# Fitting an antibody to the helices of FliS

An arginine stands among aspartates on one helix of the flagellar export chaperone FliS from Rhodospirillales, a positive charge in a mostly acidic neighborhood. Around it lies a helical surface that mixes charged side chains with alanines, threonines and isoleucines. Here, mutants of an antibody Fv were ranked against this target, each made from and compared with the best design so far. All structures and binding outcomes were computed, not measured.

The target: MQHGDRTMPLTATAAFRSEVTRARPTRVVVMLYDEAIISLTAAIEAMEQNEIEERCNRVNVVTEIIATLHLSLDLESGGEIADQLGALYRFILGQLIRVNIHSDVAGTAKIIDLLTPLRDAWDEVDRRVADGEDSTAVETTVLSRLKAAGFRLNIHAA

The starting antibody: VH: EVQLVQSGAEVKKPGSSVKVSCKASGGGAIRLGISWVRQAPGQGLEWMGAIRPYFDTTNYAQKFQGRVTITADESTSTAYMELSSLRSEDTAVYYCARILTYRSGFFYWGQGTLVTVSS VL: NFMLTQPHSVSESPGKTVTISCTRSSGSIGSDSVQWYQQRPGSAPTTVIYEGSMRPIGVPDRFSGSIDSSSNSASLTISGLKTEDEADYYCQSYDRSAGNWIFGGGTKLTVL

Predicted complex (target, then binder):
Amino acid sequence: MQHGDRTMPLTATAAFRSEVTRARPTRVVVMLYDEAIISLTAAIEAMEQNEIEERCNRVNVVTEIIATLHLSLDLESGGEIADQLGALYRFILGQLIRVNIHSDVAGTAKIIDLLTPLRDAWDEVDRRVADGEDSTAVETTVLSRLKAAGFRLNIHAA
Amino acid sequence: EVQLVQSGAEVKKPGSSVKVSCKASGGGAIRLGISWVRQAPGQGLEWMGAIRPYFDTTNYAQKFQGRVTITADESTSTAYMELSSLRSEDTAVYYCARILTYRSGFFYWGQGTLVTVSS
Amino acid sequence: NFMLTQPHSVSESPGKTVTISCTRSSGSIGSDSVQWYQQRPGSAPTTVIYEGSMRPIGVPDRFSGSIDSSSNSASLTISGLKTEDEADYYCQSYDRSAGNWIFGGGTKLTVL
């Protein structure tokens, strides 16, 4: 994985695209979450160092990733979980515009905090699917545990 | 641009307490969190605890639970670490470090504060 | 808590490449991010790698980080070694279940 070029988005590299093409669908989701979180962290550093071009490039990468995740949702058959993820992704897309315009370090860190428990949930789904469990049942169970633990309540915080 | 400046070296007697300060420049820097790490002479880095004002959390390593208190004053952009019931093995350089996220670790480190505990 | 194990020391000649390993004792290395810190004698640590492979602004591209899930380890690779790279190097990860930051024991790099 080639991560040395701070001006080149990871999702644009040939190595990353090759990994995405070969991976299970659930592994691809984890990879996208990780890339979004990494890019948001780099955006925070750029905000603090007044590196405007780097900030914008990193926020644009995250915007592309979140838009891709949003477009990939199965809203027709995904049920309440798909609806909640869609609402979260739309909220995050709006927040990305705001934090980029205002160079808002704390707001950017909050987006990372929203994504991280979901990344961990998808990683658990992927592990269990790799072990041969049915992806739909695992996905529903793990995400329902996050919902029961109050994850949904955090997407409405300003 | 973010800089962390710590208070000066201290010499303490066993059984006493020390309070080390860590002032962050570059506005808002303390809000995401300050972690405290110590290093005894010739030894590695040892995490003591952290405060994250934006997230309203304070965590301590089990080894220091009950002896360490970490606080923050956002109005002065200063974090504090107080270690009580000092022993000679508490002789170390104490560092503060700014947390960005729990995934990114520490980005900016203070210069260190030597605390010497001797009778 | 898990432990992070590093070799005590490594050495290599100027201009060559060195790799420092960081092996996690329990749980997956990929479950939590890995950071690398450089500490020159008498100085505070500085961050050279975060989130497994990312370089902070100002860190030269001859520093790179990687994760190897099969050996459950992270690696710091320094190419084109310079005498100024002689330092102690620490890996670090966050244990989310315990709320603790875990450091490796450190590796002394000697540039001969």

H: and L: mark the antibody's heavy and light chains, and residues without a prefix belong to FliS. Numbering runs sequentially along each chain and follows no antibody scheme.

## H:Arg103Glu/L:Tyr50Trp

The computed verdict on H:Arg103Glu/L:Tyr50Trp was unfavorable. One edit reversed a charge in CDR-H3, and the other enlarged an aromatic ring in the light-chain framework. Neither the start nor the mutant could be placed reliably on FliS, so contacts could not explain the result.

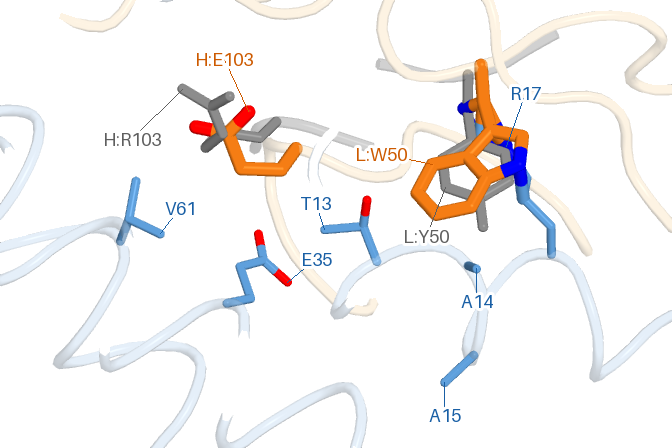
H:Arg103Glu/L:Tyr50Trp, with the old binder laid onto the new pose, old side chains in gray, new ones in orange, and target residues including Arg17, Glu35 and Val61 in blue. In every panel, a dashed line is a polar contact in that particular model; the text goes by what most predictions agree on, which may be fewer bonds.

## H:Arg103Ser

Altering the binder by H:Arg103Ser loosened its predicted grip. Serine replaced a long, positive CDR-H3 side chain with a short, neutral one. The arginine's reach or charge may have mattered, but the binding geometry was uncertain both before and after.

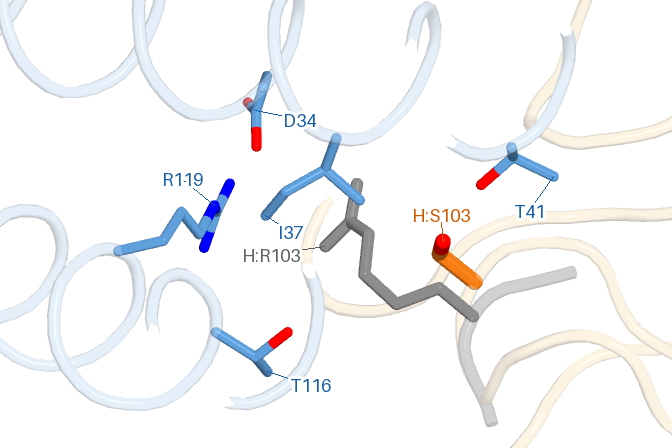
H:Arg103Ser with target residues Asp34, Ile37, Thr41, Thr116 and Arg119.

## H:Leu32Ile/H:Arg103Phe

With H:Leu32Ile/H:Arg103Phe built in, FliS was predicted to find the antibody a looser partner. The edits moved a side-chain branch in CDR-H1 and exchanged the CDR-H3 charge for an aromatic ring. No dependable pose emerged, and the effects of the two edits could not be separated.

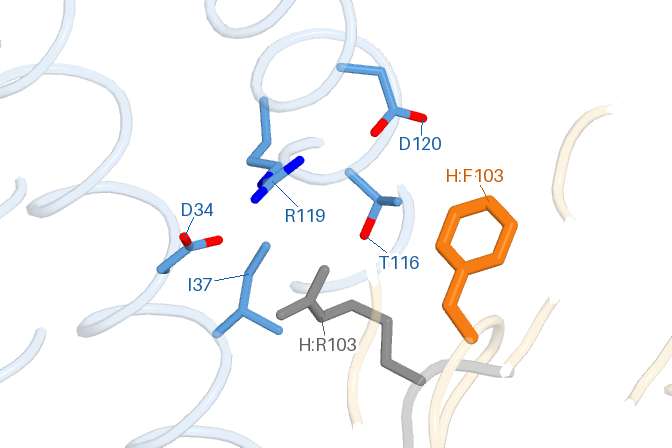
H:Arg103Phe with target residues Asp34, Ile37, Thr116, Arg119 and Asp120.

## L:Ile57Gln

Predicted affinity decreased following L:Ile57Gln. A branched hydrocarbon in CDR-L2 became a polar amide, which could mean that the position benefited from isoleucine's shape or greasiness. The models were too uncertain to name a lost contact.

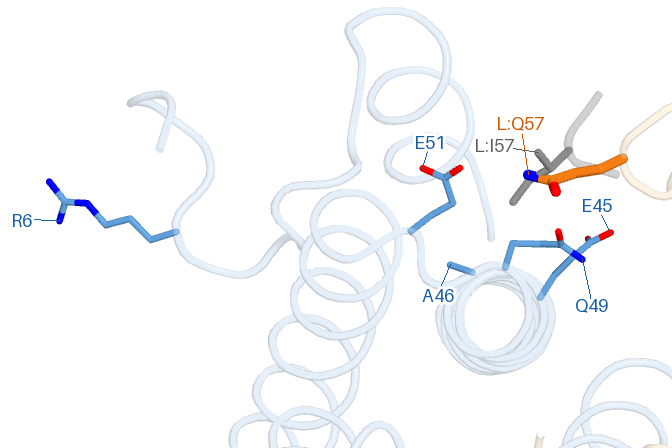
L:Ile57Gln with target residues including Glu45, Ala46 and Gln49.

## L:Met54Ile

With L:Met54Ile, modeled binding weakened. This CDR-L2 edit kept the side chain hydrophobic but traded a flexible chain for a stiffer, branched one. Without a trustworthy pose the cause remained open, and the start was still the best design so far.

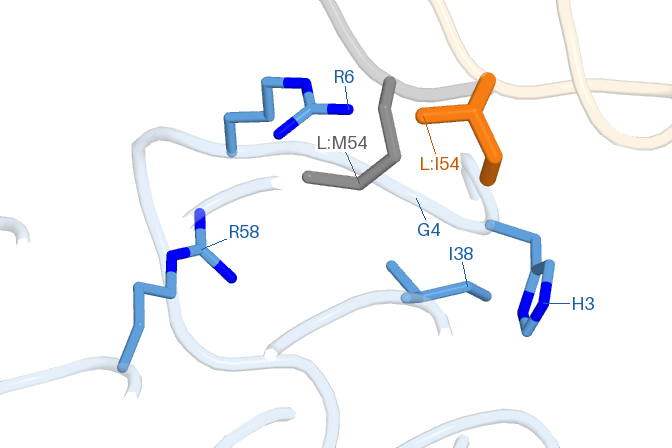
L:Met54Ile with target residues including His3, Ile38 and Arg58.

## H:Tyr54Ile

When H:Tyr54Ile was modeled, the complex was greatly stabilized. With tyrosine at this CDR-H2 position, the antibody had no well-defined place on FliS. With isoleucine it had one, and the new side chain rested against Ala106 and Lys110.

A compact hydrocarbon plausibly suited the alanine's methyl group and the lysine's carbon stem better than a large, hydroxyl-tipped ring did. The edit was carried forward.

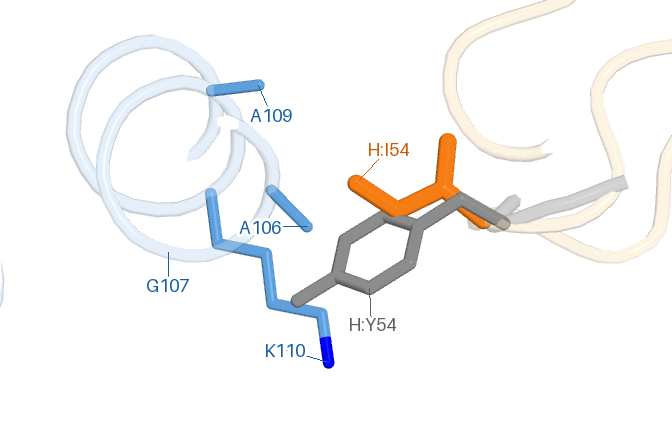
H:Tyr54Ile with target residues Ala106, Gly107, Ala109 and Lys110.

## H:Arg31Glu/H:Gly105Pro

The predictions judged H:Arg31Glu/H:Gly105Pro beneficial. In CDR-H1, H:Arg31 had held its positive charge near that of Lys110, whereas glutamate just grazed Lys110 and Ala106. In CDR-H3, glycine had made no consistent contact, and proline brushed Thr41. Elsewhere, H:Leu32 gained packing on Ala106 and H:Thr101 on Ala109 and Asp113, while H:Tyr102 came away from Thr116.

Relief of charge repulsion and a stiffer loop were both reasonable explanations, but neither edit was tested alone. Both were kept.

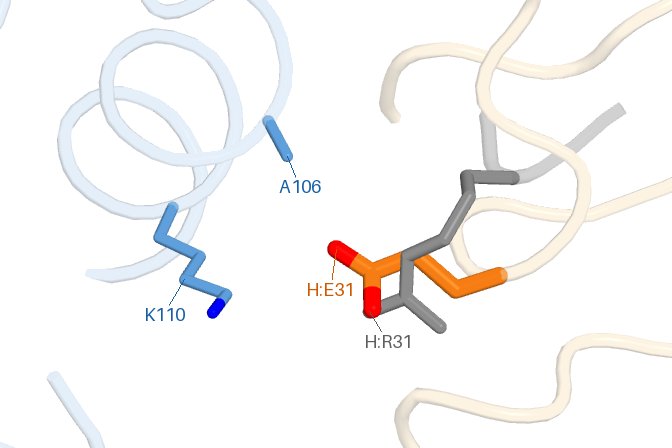
H:Arg31Glu with target residues Ala106 and Lys110.

## H:Thr101Val/L:Ile57Val

H:Thr101Val/L:Ile57Val sharply loosened the binder's predicted hold. H:Thr101 had nestled against Ala109, Ile112 and Asp113. L:Ile57 had lain against Glu45 and Gln49, with a backbone hydrogen bond to Glu45. With the valines, the antibody could no longer be positioned with confidence.

Both edits looked conservative, one swapping a hydroxyl for a methyl and the other removing a carbon. Either or both could have been responsible, and neither was kept.

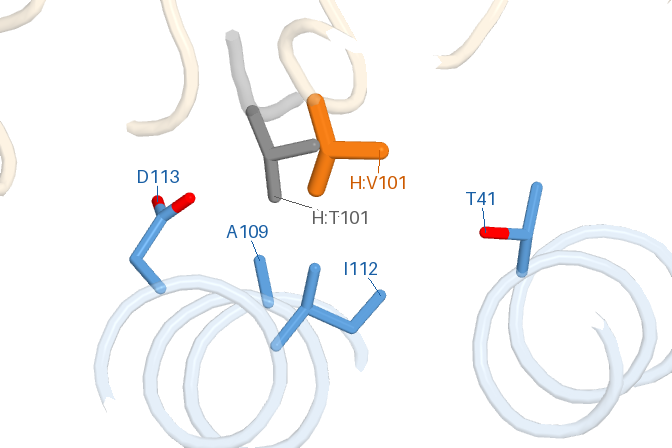
H:Thr101Val with target residues Thr41, Ala109, Ile112 and Asp113.

## H:Glu31Ile/H:Phe107Asn

Introducing H:Glu31Ile/H:Phe107Asn gave FliS a far looser partner in the models. The CDR-H3 ring of H:Phe107 had covered Thr41 and Glu45, while asparagine only skimmed Glu48. H:Ile31 lacked even the glutamate's faint contacts. H:Leu32 also lost Ala109, although H:Tyr102 picked up Asp113.

Losing the broad aromatic surface was a likely cost, but removing a negative charge near Lys110 may have contributed too.

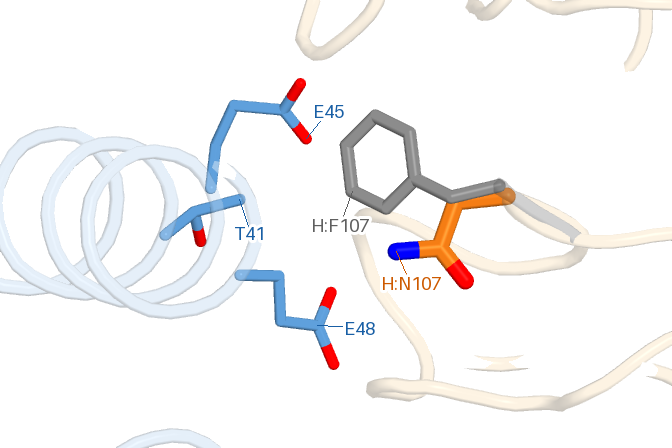
H:Phe107Asn with target residues Thr41, Glu45 and Glu48.

## H:Leu100Val/L:Ser53Thr

Relative to the best design so far, computed affinity fell after H:Leu100Val/L:Ser53Thr. Valine in CDR-H3 still met Ile44, as leucine had. Threonine in CDR-L2 formed a hydrogen bond to His3, where serine had no lasting partner. However, H:Thr101 lost its packing against Asp113.

The shorter valine may have shifted its loop, though the contacts did not settle the matter. An added hydrogen bond was no guarantee of a better design.

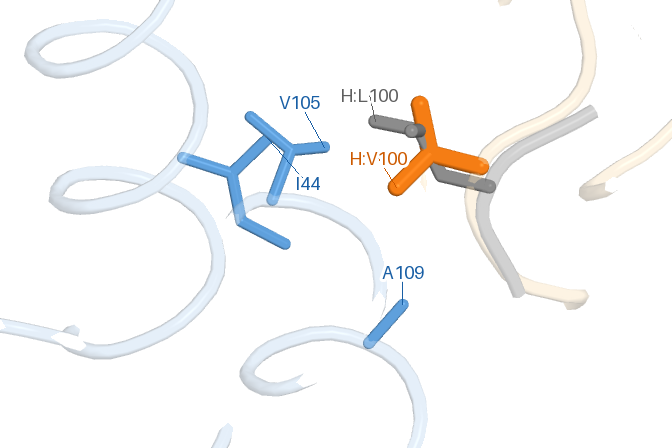
H:Leu100Val with target residues Ile44, Val105 and Ala109.

## H:Thr101Tyr

With H:Thr101Tyr, predicted binding held about steady. Tyrosine kept threonine's contact with Ile112 but exchanged Ala109 and Asp113 for packing and a hydrogen bond with Thr41. H:Arg103 left Ile37 and switched its salt bridge from Asp34 to Asp120. H:Pro105 settled onto Thr41 and L:Arg96 onto Asp120, while H:Phe107 lost Glu45.

The gains and losses apparently canceled out, and threonine stayed.

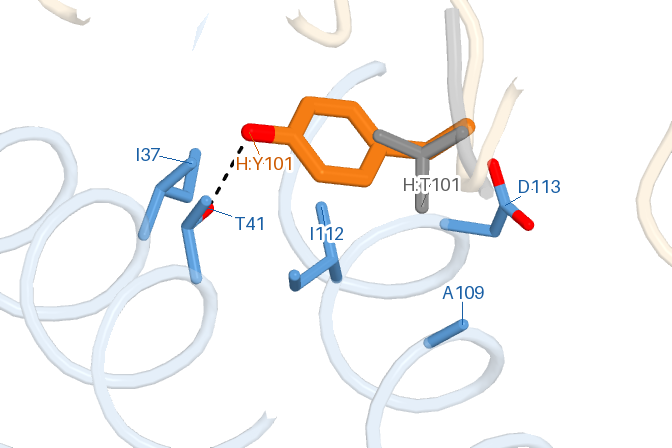
H:Thr101Tyr with target residues Ile37, Thr41, Ala109, Ile112 and Asp113.

## L:Pro56Arg

Modeling L:Pro56Arg left the stability of the complex essentially unaffected. Proline in CDR-L2 had scarcely reached Glu45, and arginine leaned on it more fully, though without a salt bridge. Meanwhile, L:Met54 lost its contact with Ile38, perhaps offsetting the gain. Proline was retained.

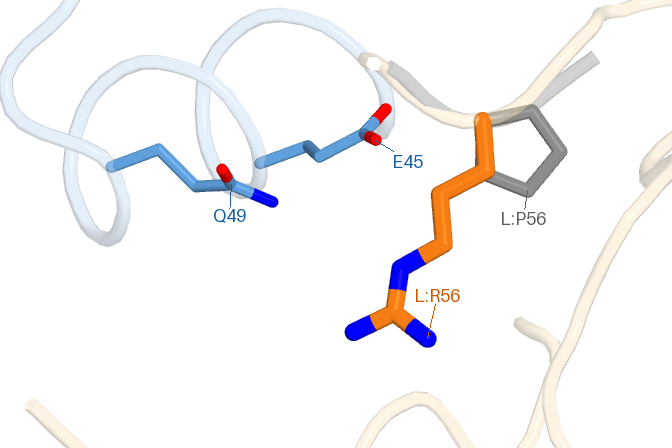
L:Pro56Arg with target residues Glu45 and Gln49.

## H:Phe55Tyr

The computed verdict on H:Phe55Tyr was favorable. Phenylalanine in CDR-H2 already lay against Asp113, and tyrosine preserved that packing while adding a hydrogen bond to it. Across the interface, the backbones of L:Gly30 and L:Ser31 gained hydrogen bonds to Arg119, and L:Arg96 packed against Asp120.

A hydroxyl is a natural donor for a carboxylate, and here it probably helped because it came without sacrificing the ring's fit. The edit was carried forward.

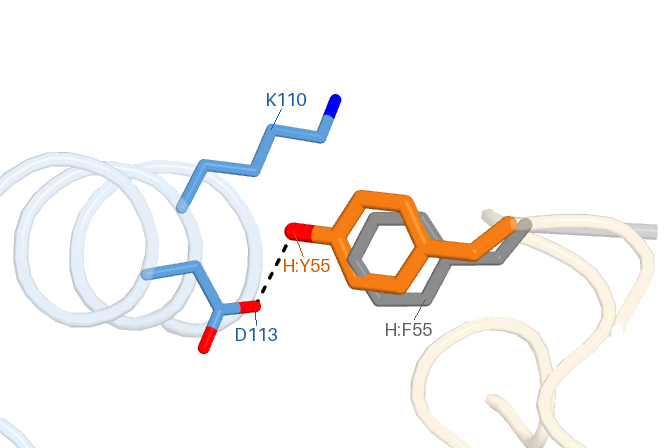
H:Phe55Tyr with target residues Lys110 and Asp113.

## H:Arg103Tyr/H:Phe106Leu

The binder's predicted grip slackened with H:Arg103Tyr/H:Phe106Leu. H:Arg103 had formed a salt bridge with Asp34 and stretched along Ile37, Thr116 and Arg119. Tyrosine kept only Thr116, and the light-chain backbone bonds to Arg119 disappeared. Neither H:Phe106 nor its replacement, also in CDR-H3, engaged FliS consistently.

The arginine's contacts seemed worth its closeness to the like-charged Arg119, although an indirect effect of H:Phe106Leu could not be excluded.

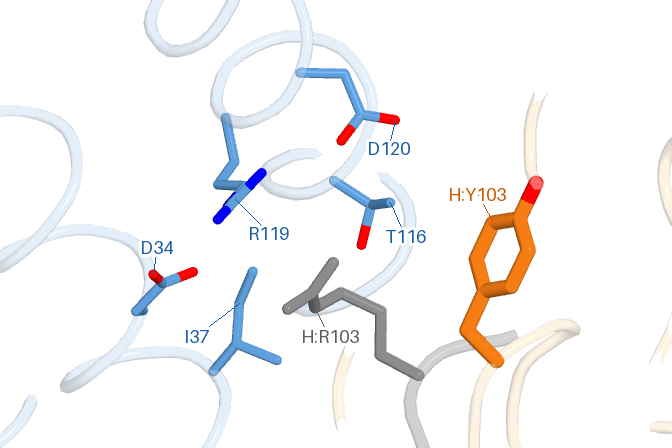
H:Arg103Tyr with target residues Asp34, Ile37, Thr116, Arg119 and Asp120.

## H:Arg31Glu/H:Tyr54Ile/H:Phe55Tyr/H:Gly105Pro

The best design overall carried these four heavy-chain edits. It had a confidently modeled interface and was predicted to bind far better than the start.

Its sequence: VH: EVQLVQSGAEVKKPGSSVKVSCKASGGGAIELGISWVRQAPGQGLEWMGAIRPIYDTTNYAQKFQGRVTITADESTSTAYMELSSLRSEDTAVYYCARILTYRSPFFYWGQGTLVTVSS VL: NFMLTQPHSVSESPGKTVTISCTRSSGSIGSDSVQWYQQRPGSAPTTVIYEGSMRPIGVPDRFSGSIDSSSNSASLTISGLKTEDEADYYCQSYDRSAGNWIFGGGTKLTVL

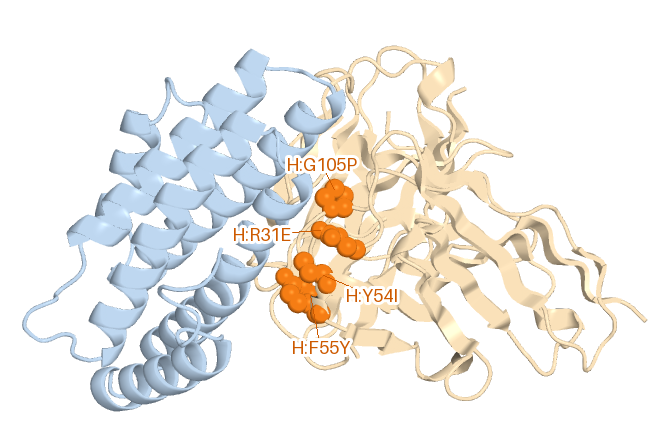
The whole final complex, with FliS in pale blue, the antibody in pale orange and the side chains that differ from the start as orange spheres.

## What FliS wants from a binder

The predictions favored hydrophobic side chains laid against the helices: compact H:Ile54 on Lys110, H:Leu32 on Ala106 and Ala109, H:Leu100 on Ile44, aromatic H:Phe107 on Thr41 and Glu45, L:Met54 on Ile38, and L:Ile57 on Glu45 and Gln49. Beside Ile112, H:Thr101 and its tyrosine replacement served about equally well.

They also favored positive charges and hydrogen-bond donors facing the target's acids. H:Arg52 and H:Tyr55 met Asp113, H:Arg103 met Asp34, H:Arg98 met Glu48, L:Arg96 met Asp120, and L:Tyr50 met Glu45. Elsewhere, L:Glu51 hydrogen-bonded to Thr41, and the CDR-L1 backbone held Arg119.

The models argued against a bulky tyrosine in place of H:Ile54, glutamine for L:Ile57 and isoleucine for L:Met54, and every mutant that replaced H:Arg103 ranked lower. Paired edits gave more tentative warnings against putting a positive charge beside Lys110, removing the H:Phe107 ring, or substituting valine for H:Leu100, H:Thr101 or L:Ile57.